# Side-chain replacements in a minibinder against a 3 beta-hydroxysteroid dehydrogenase

A tryptophan marks one end of the site examined here, a largely helical surface of 3 beta-hydroxysteroid dehydrogenase/Delta 5-->4-isomerase from Alphaproteobacteria. An 87-residue minibinder met this surface mainly through its strands. All structures and binding effects described below were computed, and none was measured.

Target sequence: MKVALTGATGLLGRHLVAWLSRRDIPVARIDRSDWDLQDAIAHDRLDQLVHGADVFVHCAARIDLAGPADDGSAWQVLFDSNVRATLNAARWAADRDAHFIFVSSGSVYRDPHARRIDESAETAPGPLGGDYATTKRLAEAGLAELARTSGARVTVLRPSALYGHGLPDDKFLVRMLNDAAAGQNITVTGPKNSIDFVHAHDLSRAILQSAQAAACGVFNISGGDPVSLADLAQEVMSVAGGRGMIETRSGDSPPFTRFDLSSDAARAAFGYAPVVDIATGLEMTLRGQLLPGAA

Starting binder: MKLNIKAVDSPPILDGNIITIPNYPDFIATLTKKDDIYTLKYKDKEIKFDKNFSVLIWPDKKGSTIILAFAKKTEELLFLTSFKKKK

This is the structural model for those sequences.
Amino acid sequence: MKVALTGATGLLGRHLVAWLSRRDIPVARIDRSDWDLQDAIAHDRLDQLVHGADVFVHCAARIDLAGPADDGSAWQVLFDSNVRATLNAARWAADRDAHFIFVSSGSVYRDPHARRIDESAETAPGPLGGDYATTKRLAEAGLAELARTSGARVTVLRPSALYGHGLPDDKFLVRMLNDAAAGQNITVTGPKNSIDFVHAHDLSRAILQSAQAAACGVFNISGGDPVSLADLAQEVMSVAGGRGMIETRSGDSPPFTRFDLSSDAARAAFGYAPVVDIATGLEMTLRGQLLPGAA
Amino acid sequence: MKLNIKAVDSPPILDGNIITIPNYPDFIATLTKKDDIYTLKYKDKEIKFDKNFSVLIWPDKKGSTIILAFAKKTEELLFLTSFKKKK
């Protein structure tokens, strides 16, 4: 098995590279200097970059296009980066009988607050994700059509709330970890709200498991245990050795649970089960660790 | 041209009402307009859209194609699919 990988320097990609290296699996990395996803890439160029790869893992995506742009140019950049690029790489893989693994998102589901969401749940515009989620739904639709029409081997993975080392500093989880480690108080809005978090190492394990099983289809990948924001804050304090207080503010009423995705299909198809609990995952995030128990 | 029509790995060429893609010489389609509606025809199939659609032409080297058309404002998604080979 030889793996081609986009997004090797991103949150997921860095954990996947570390995991594949631990497993002695060769990786051909496609970074932004090789292929800016806004731009088309010729398949002969992909051949040069990823010679002999039998699995193509597409982790790269453009996420941050939020802005006051109302002229459609921001949408077009996001469409080119997330839809056209994905379908270009998928056609490359199909023409070479390679297994294409696409990292989508749990934000594609219309109702992110439904309980035990399985892959039969409606995908549609909802309160989360905006244009990013729309591009993931469009990429999924194109991939499904490709698989139906050509017999292409395609896997779509829909993670819950992905976290780990490399999560941007402006995300509330990283801000909480840093504030706790600095001895500051942390504030939790809506302490009874819950979120399922999946660590990037667990998603990396799911990617490799699906590749080894040659599993095709659409699969949720979750941490399997939604955690309340109050419990999350307590765990953050414990992991960071924080000396500050946890302060709470009222949230939405009633409280919600978000990204409660069932991974039952992934377990049945390729044996996925999470191994990184929230305490371990928070420690890995804080310490910059890519693998559990790594040095 | 105001229409947003792209192909996955190279820009299409519109010459009169004929769309070609240099890397895919077997892909020849027609594009016509009537009453602000565009009709893209490929072989015996067609897809209709207005200027608000982003259109992606996705051929292969074997004469098959998928055409995706998406209008963000309405969330309307359309496909045209044509195979050279059997399903």

Each step altered the reference, meaning the best design up to that point, and was judged against it. The starting binder was the first reference.

## Step 1: Glu75 to Arg

The Glu75 to Arg variant looked, in prediction, like a worse binder than the reference. The binder's Glu75, on a strand, had rested against target Pro125 and formed a salt bridge with Arg137. Arginine kept only the proline contact, and a positive charge probably suited the neighbourhood of Arg137 poorly. Glutamate was retained.

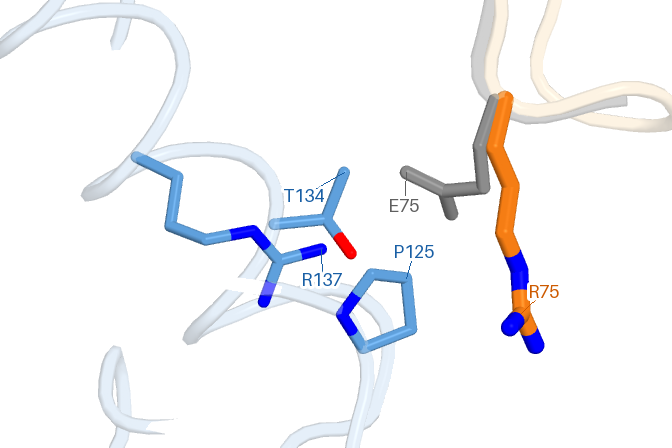
Glu75 to Arg near target Pro125, Thr134 and Arg137, with the old side chain gray, the new one orange and target residues blue. In every panel, a dashed line is a polar contact in that particular model; the text goes by what most predictions agree on, which may be fewer bonds.

## Step 2: Ser54 to Asn

Following replacement of Ser54 with Asn, the target was predicted to be bound better. Serine at this strand position had touched target Phe79. Asparagine preserved that contact and added hydrogen bonds to target Trp75 and Gln76, plausibly because its amide reached farther than the hydroxyl. Elsewhere, binder Val8 met target Leu87, and binder Trp58 gained a backbone hydrogen bond to Arg91. This design became the reference.

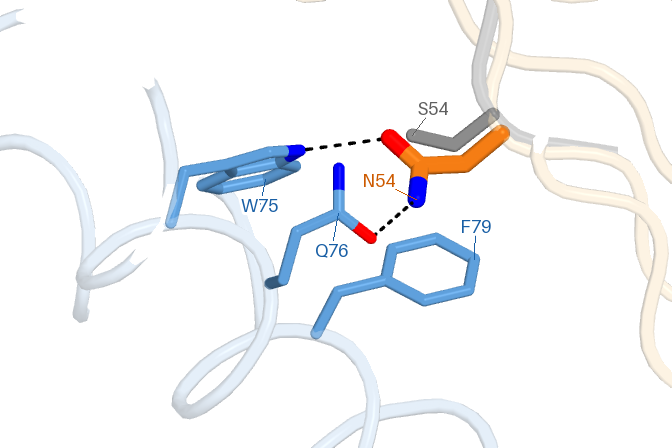
Ser54 to Asn, with target Trp75, Gln76 and Phe79.

## Step 3: Thr81 to Ser

Replacing Thr81 with Ser weakened predicted affinity. The binder's threonine, on a strand, had lain against target Thr149. Serine lost that contact and hydrogen-bonded to target Glu145, an exchange that apparently did not repay the missing methyl group in this setting. The replacement was set aside.

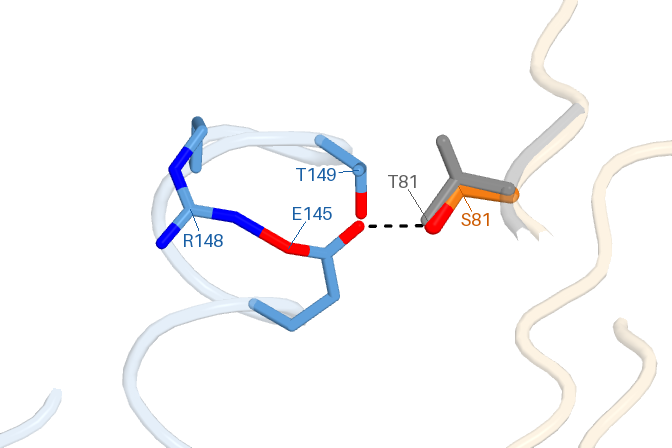
Thr81 to Ser, with target Glu145, Arg148 and Thr149.

## Step 4: Pro11 to Glu

The binder's Pro11 was changed to Glu, and the computed outcome was an improvement in binding. This loop proline had made no lasting contact, whereas glutamate formed a salt bridge with target Arg84. Binder Ala7 and Ser10 also gained backbone hydrogen bonds to that arginine, suggesting that the loop as a whole fitted around it better. Glu11 joined Asn54 in the reference.

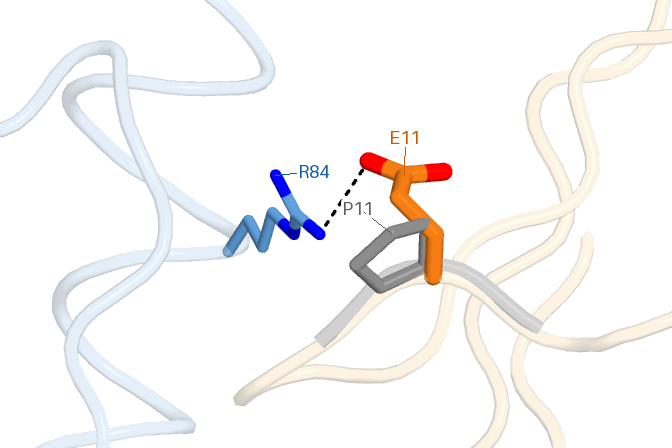
Pro11 to Glu, with target Arg84.

## Step 5: Asn4 to His, Lys6 to Met and Leu77 to His

With Asn4 to His, Lys6 to Met and Leu77 to His, the variant appeared a far worse binder in the model. On the first strand, His4 touched target Gln76 without the former hydrogen bond, and Met6 traded a salt bridge with Asp80 and contact with Arg84 for contact with target Phe79. Position 77 left target Leu138 for Ala141. Binder Glu75, whose bridge to Arg137 had lapsed in the reference, regained it and engaged Thr134. The losses seemed to outweigh these gains, although no single replacement could be blamed. None was kept.

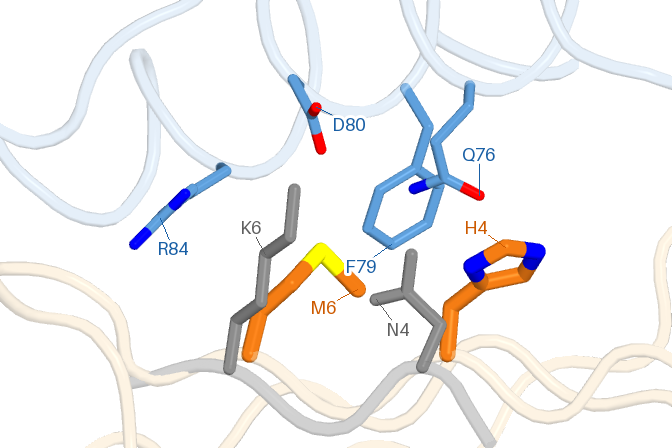
Lys6 to Met and Asn4 to His, with target Gln76, Phe79, Asp80 and Arg84.

## Step 6: Phe70 to Asn

After Phe70 was replaced with Asn, the target was expected to be bound far worse. From its strand, the binder's phenylalanine had nestled against target Trp75, Thr134 and Leu138. The variant could not be placed reliably on the target, so its contacts were unknown. A small polar amide was presumably a poor substitute for a ring on this largely nonpolar patch, and Phe70 stayed.

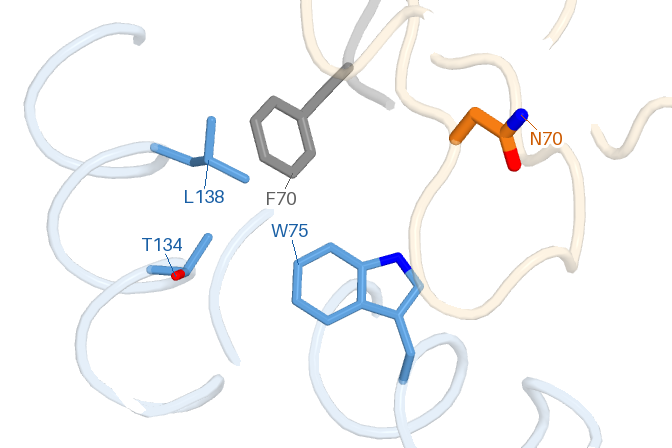
Phe70 to Asn, with the variant laid onto the earlier design's pose beside target Trp75, Thr134 and Leu138.

## Step 7: Glu75 to Lys, Leu77 to Glu and Thr81 to Ser

Together, Glu75 to Lys, Leu77 to Glu and Thr81 to Ser greatly weakened modelled affinity. All three strand positions disengaged: 75 from target Pro125, 77 from Leu138, and 81 from Thr149 and Glu145, to which the reference's threonine was by then hydrogen-bonded. The binder also moved, its Phe70 leaving target Thr134 and meeting target Phe79. A charge facing Leu138 was a plausible, though unisolated, cause. The reference stood.

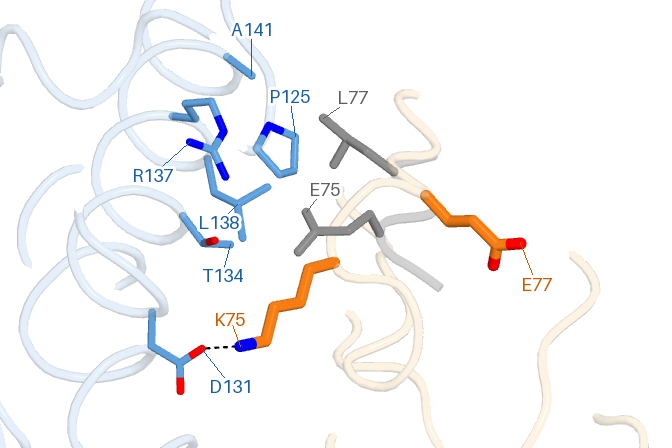
Glu75 to Lys and Leu77 to Glu, with target Pro125, Asp131, Thr134, Arg137, Leu138 and Ala141.

## Step 8: Phe70 to Met

When Phe70 was changed to Met, the result was a large decline in predicted binding. Methionine kept target Leu138 but exchanged Trp75 and Thr134 for the target's Phe79 and Val83. Farther off, binder Phe79 lost target Ala141 and Gly142, and binder Thr81 lost Thr149, despite new contacts by binder Asn4 and Glu75. Taken with the asparagine result, this implied that the ring's size and shape mattered beyond hydrophobicity alone. Phenylalanine was retained.

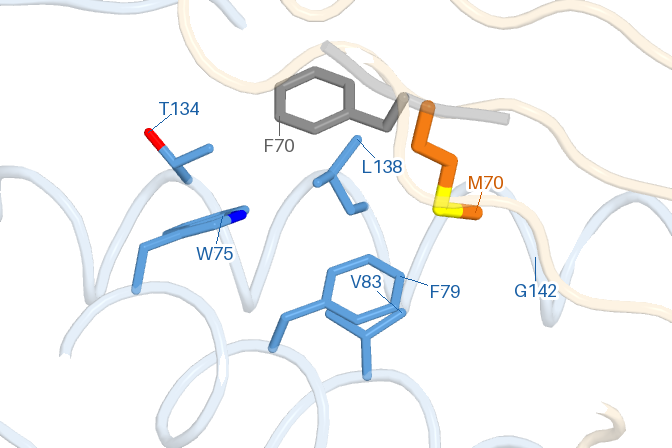
Phe70 to Met, with target Trp75, Phe79, Val83, Thr134, Leu138 and Gly142.

## Step 9: Leu68 to Val, Glu75 to Thr and Phe83 to Tyr

The variant carrying Leu68 to Val, Glu75 to Thr and Phe83 to Tyr was modelled as a far poorer binder. The shorter Val68, on a strand, no longer reached target Phe79. Thr75 touched Arg137 instead of Pro125, while the loop residue Tyr83 kept the contact with Thr149. Binder Phe70 left target Trp75 and Thr134 for Phe79 and Val83, and binder Lys72 lost its salt bridge to Asp131. The ring's displacement echoed step 8 and may have contributed, but the replacements were not separated. All were discarded.

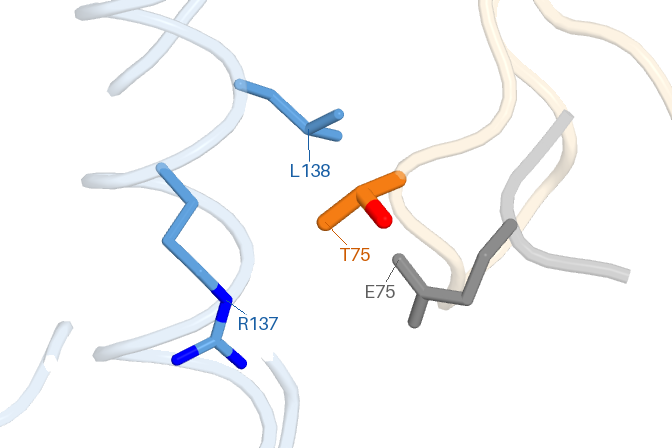
Glu75 to Thr, with the old binder laid onto the new pose beside target Arg137 and Leu138.

## Step 10: Asp60 to Ser

Following Asp60 to Ser, the target was predicted to be bound about as well as by the reference. Serine at this strand position stayed against target Arg91, with a hydrogen bond in place of the salt bridge, and binder Ser64 added a backbone hydrogen bond to the same arginine. Neutral partners apparently served about as well as the charge pair. Asp60 remained.

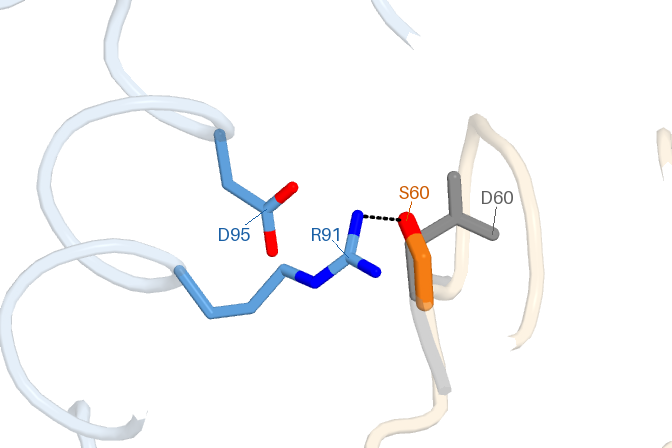
Asp60 to Ser, with target Arg91 and Asp95.

## Step 11: Val8 to Ser, Ile66 to Asn and Glu75 to Ile

Introducing Val8 to Ser, Ile66 to Asn and Glu75 to Ile sharply lowered computed affinity. The loop residue Val8 had touched target Leu87 and Asn88, with a backbone hydrogen bond to the latter, while Ile66, on a strand, had lain against Glu145 and Leu146. The variant docked in another arrangement: Ser8 met target Gly126, Asn66 had no stable partner, and Ile75 met target Trp75 instead of Pro125. Making two nonpolar contact residues polar may have undone the original fit. The set was dropped.

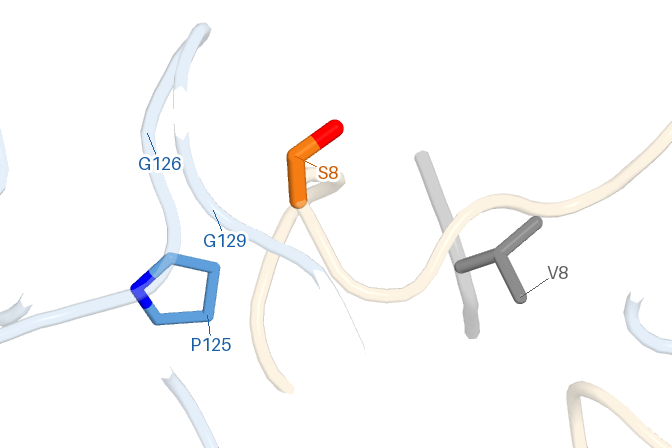
Val8 to Ser, with the old binder laid onto the new pose beside target Pro125, Gly126 and Gly129.

## Step 12: Lys86 to Gln

Lys86 was changed to Gln, with essentially no change in predicted binding. Neither residue, in the binder's terminal loop, made a persistent contact with the target, which probably explained the indifference. Lysine was kept.

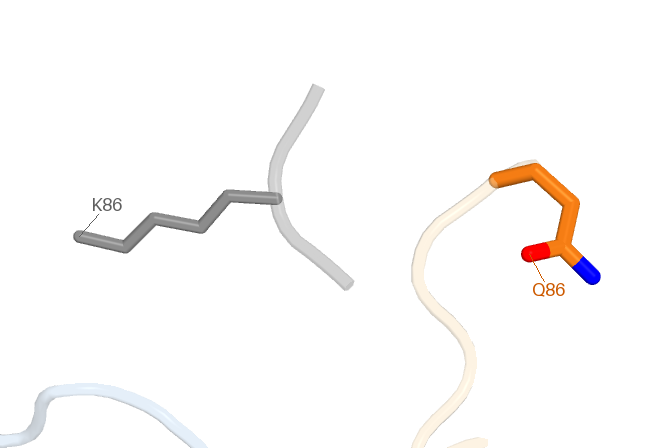
Lys86 to Gln, with the old binder laid onto the new pose and no target residue near enough to draw.

## Step 13: Glu75 to Asp

The Glu75 to Asp variant looked neither better nor worse than the reference in predicted binding. Aspartate kept the contact with target Pro125 and formed the salt bridge to Arg137 that the reference lacked. Either acid thus seemed acceptable, although restoring the bridge brought no evident benefit. Glu75 stayed.

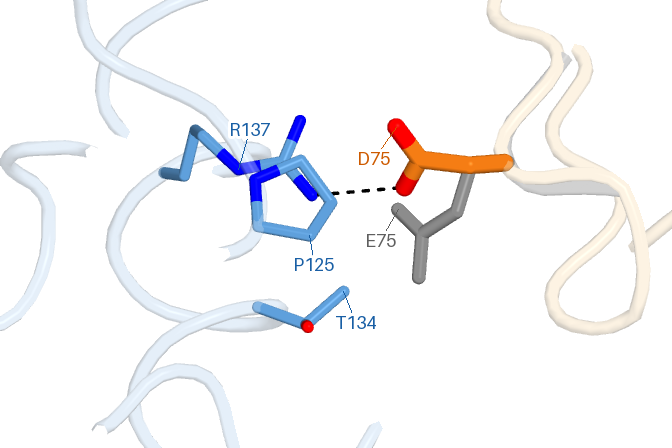
Glu75 to Asp, with target Pro125, Thr134 and Arg137.

## Step 14: Ala7 to Trp, Pro59 to Gln and Ile66 to Gln

After Ala7 to Trp, Pro59 to Gln and Ile66 to Gln, the target was expected to be bound worse. Strand positions 7 and 59 kept their backbone hydrogen bonds to target Arg84 and Arg91, respectively. Gln66 left Glu145 and Leu146 to touch and hydrogen-bond with Thr149. At Arg91, binder Asp9 and Tyr24 took over from Asp60, while binder Val8 lost its hydrogen bond to Asn88. Losing nonpolar contact with Leu146 was one possible cause among several. The reference was unchanged.

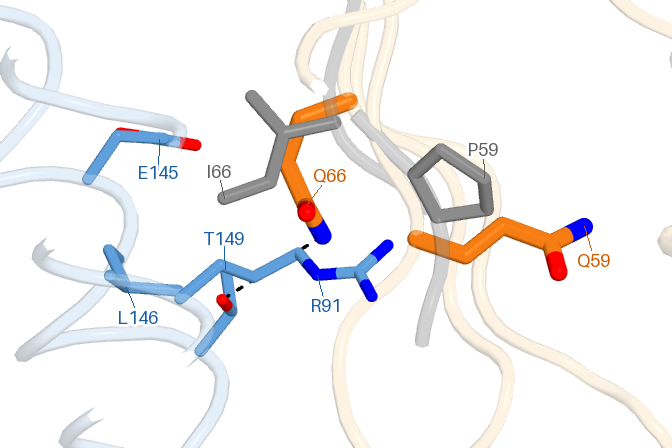
Ile66 to Gln and Pro59 to Gln, with target Arg91, Glu145, Leu146 and Thr149.

## Step 15: Asn4 to Thr, Trp58 to Met and Thr81 to Ser

Combining Asn4 to Thr, Trp58 to Met and Thr81 to Ser improved predicted affinity. Thr4 only grazed target Gln76, giving up the hydrogen bond. Met58, on a strand, kept the tryptophan's contacts with target Leu87, Arg91 and Leu146, but lost Gly142 and the hydrogen bond to the Leu87 backbone. Ser81 kept the bond to Glu145 without touching Thr149, and binder Asp60 lost its salt bridge. These losses did not explain the gain. Ser81 alone had been unfavourable in an earlier background, and no replacement could be credited individually. All three were carried forward.

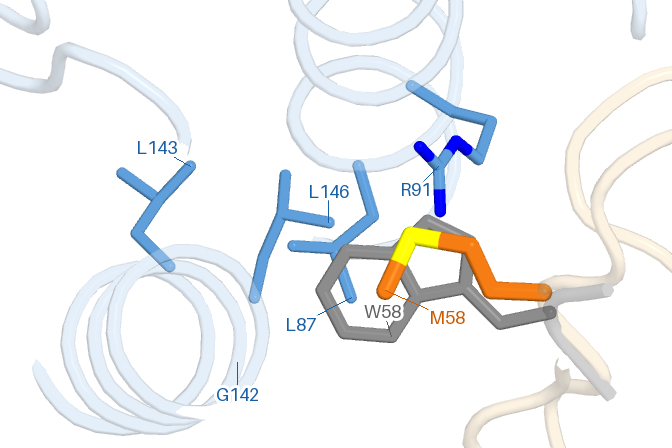
Trp58 to Met, with target Leu87, Arg91, Gly142, Leu143 and Leu146.

## The resulting design

The best design overall carried Thr4, Glu11, Asn54, Met58 and Ser81. It was predicted to bind far better than the starting binder, through a confidently modelled interface.

Final binder: MKLTIKAVDSEPILDGNIITIPNYPDFIATLTKKDDIYTLKYKDKEIKFDKNFNVLIMPDKKGSTIILAFAKKTEELLFLSSFKKKK

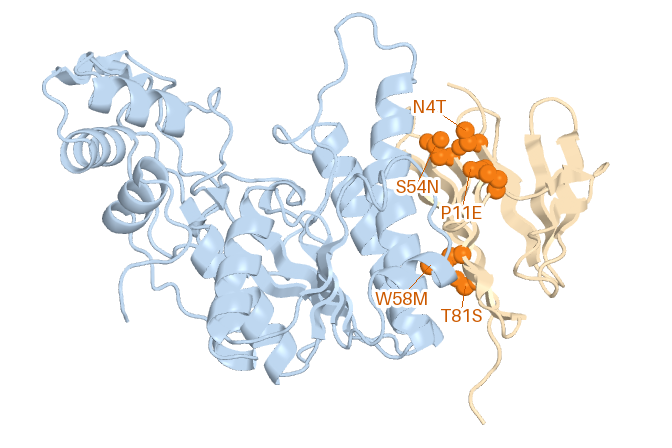
The final complex, with the target pale blue, the binder pale orange and side chains differing from the start as orange spheres.

## What the target wants from a binder

The predictions favoured phenylalanine at binder position 70, against target Trp75, Thr134 and Leu138. They also favoured an amide at 54, bonding to Trp75 and Gln76, and an acid at 11, facing Arg84.

Nonpolar binder residues carried much of the remaining interface: Val8 at target Leu87, Leu56 at Phe79 and Val83, Met58 and Ile66 at Leu146, Leu77 at Leu138, Phe79 at Ala141 and Gly142, and Phe83 at Thr149. Binder Lys6 and Lys72 paired with target Asp80 and Asp131. None of these was tested alone. Position 75 accepted either acid, 60 tolerated serine, and 86 tolerated glutamine.

The predictions argued against asparagine or methionine at 70, arginine at 75, and serine at 81 as a lone replacement. Less certainly, since the evidence came from combinations, they discouraged polar residues at 8, 66 and 77, shortening Leu68, and removing the charge of Lys6.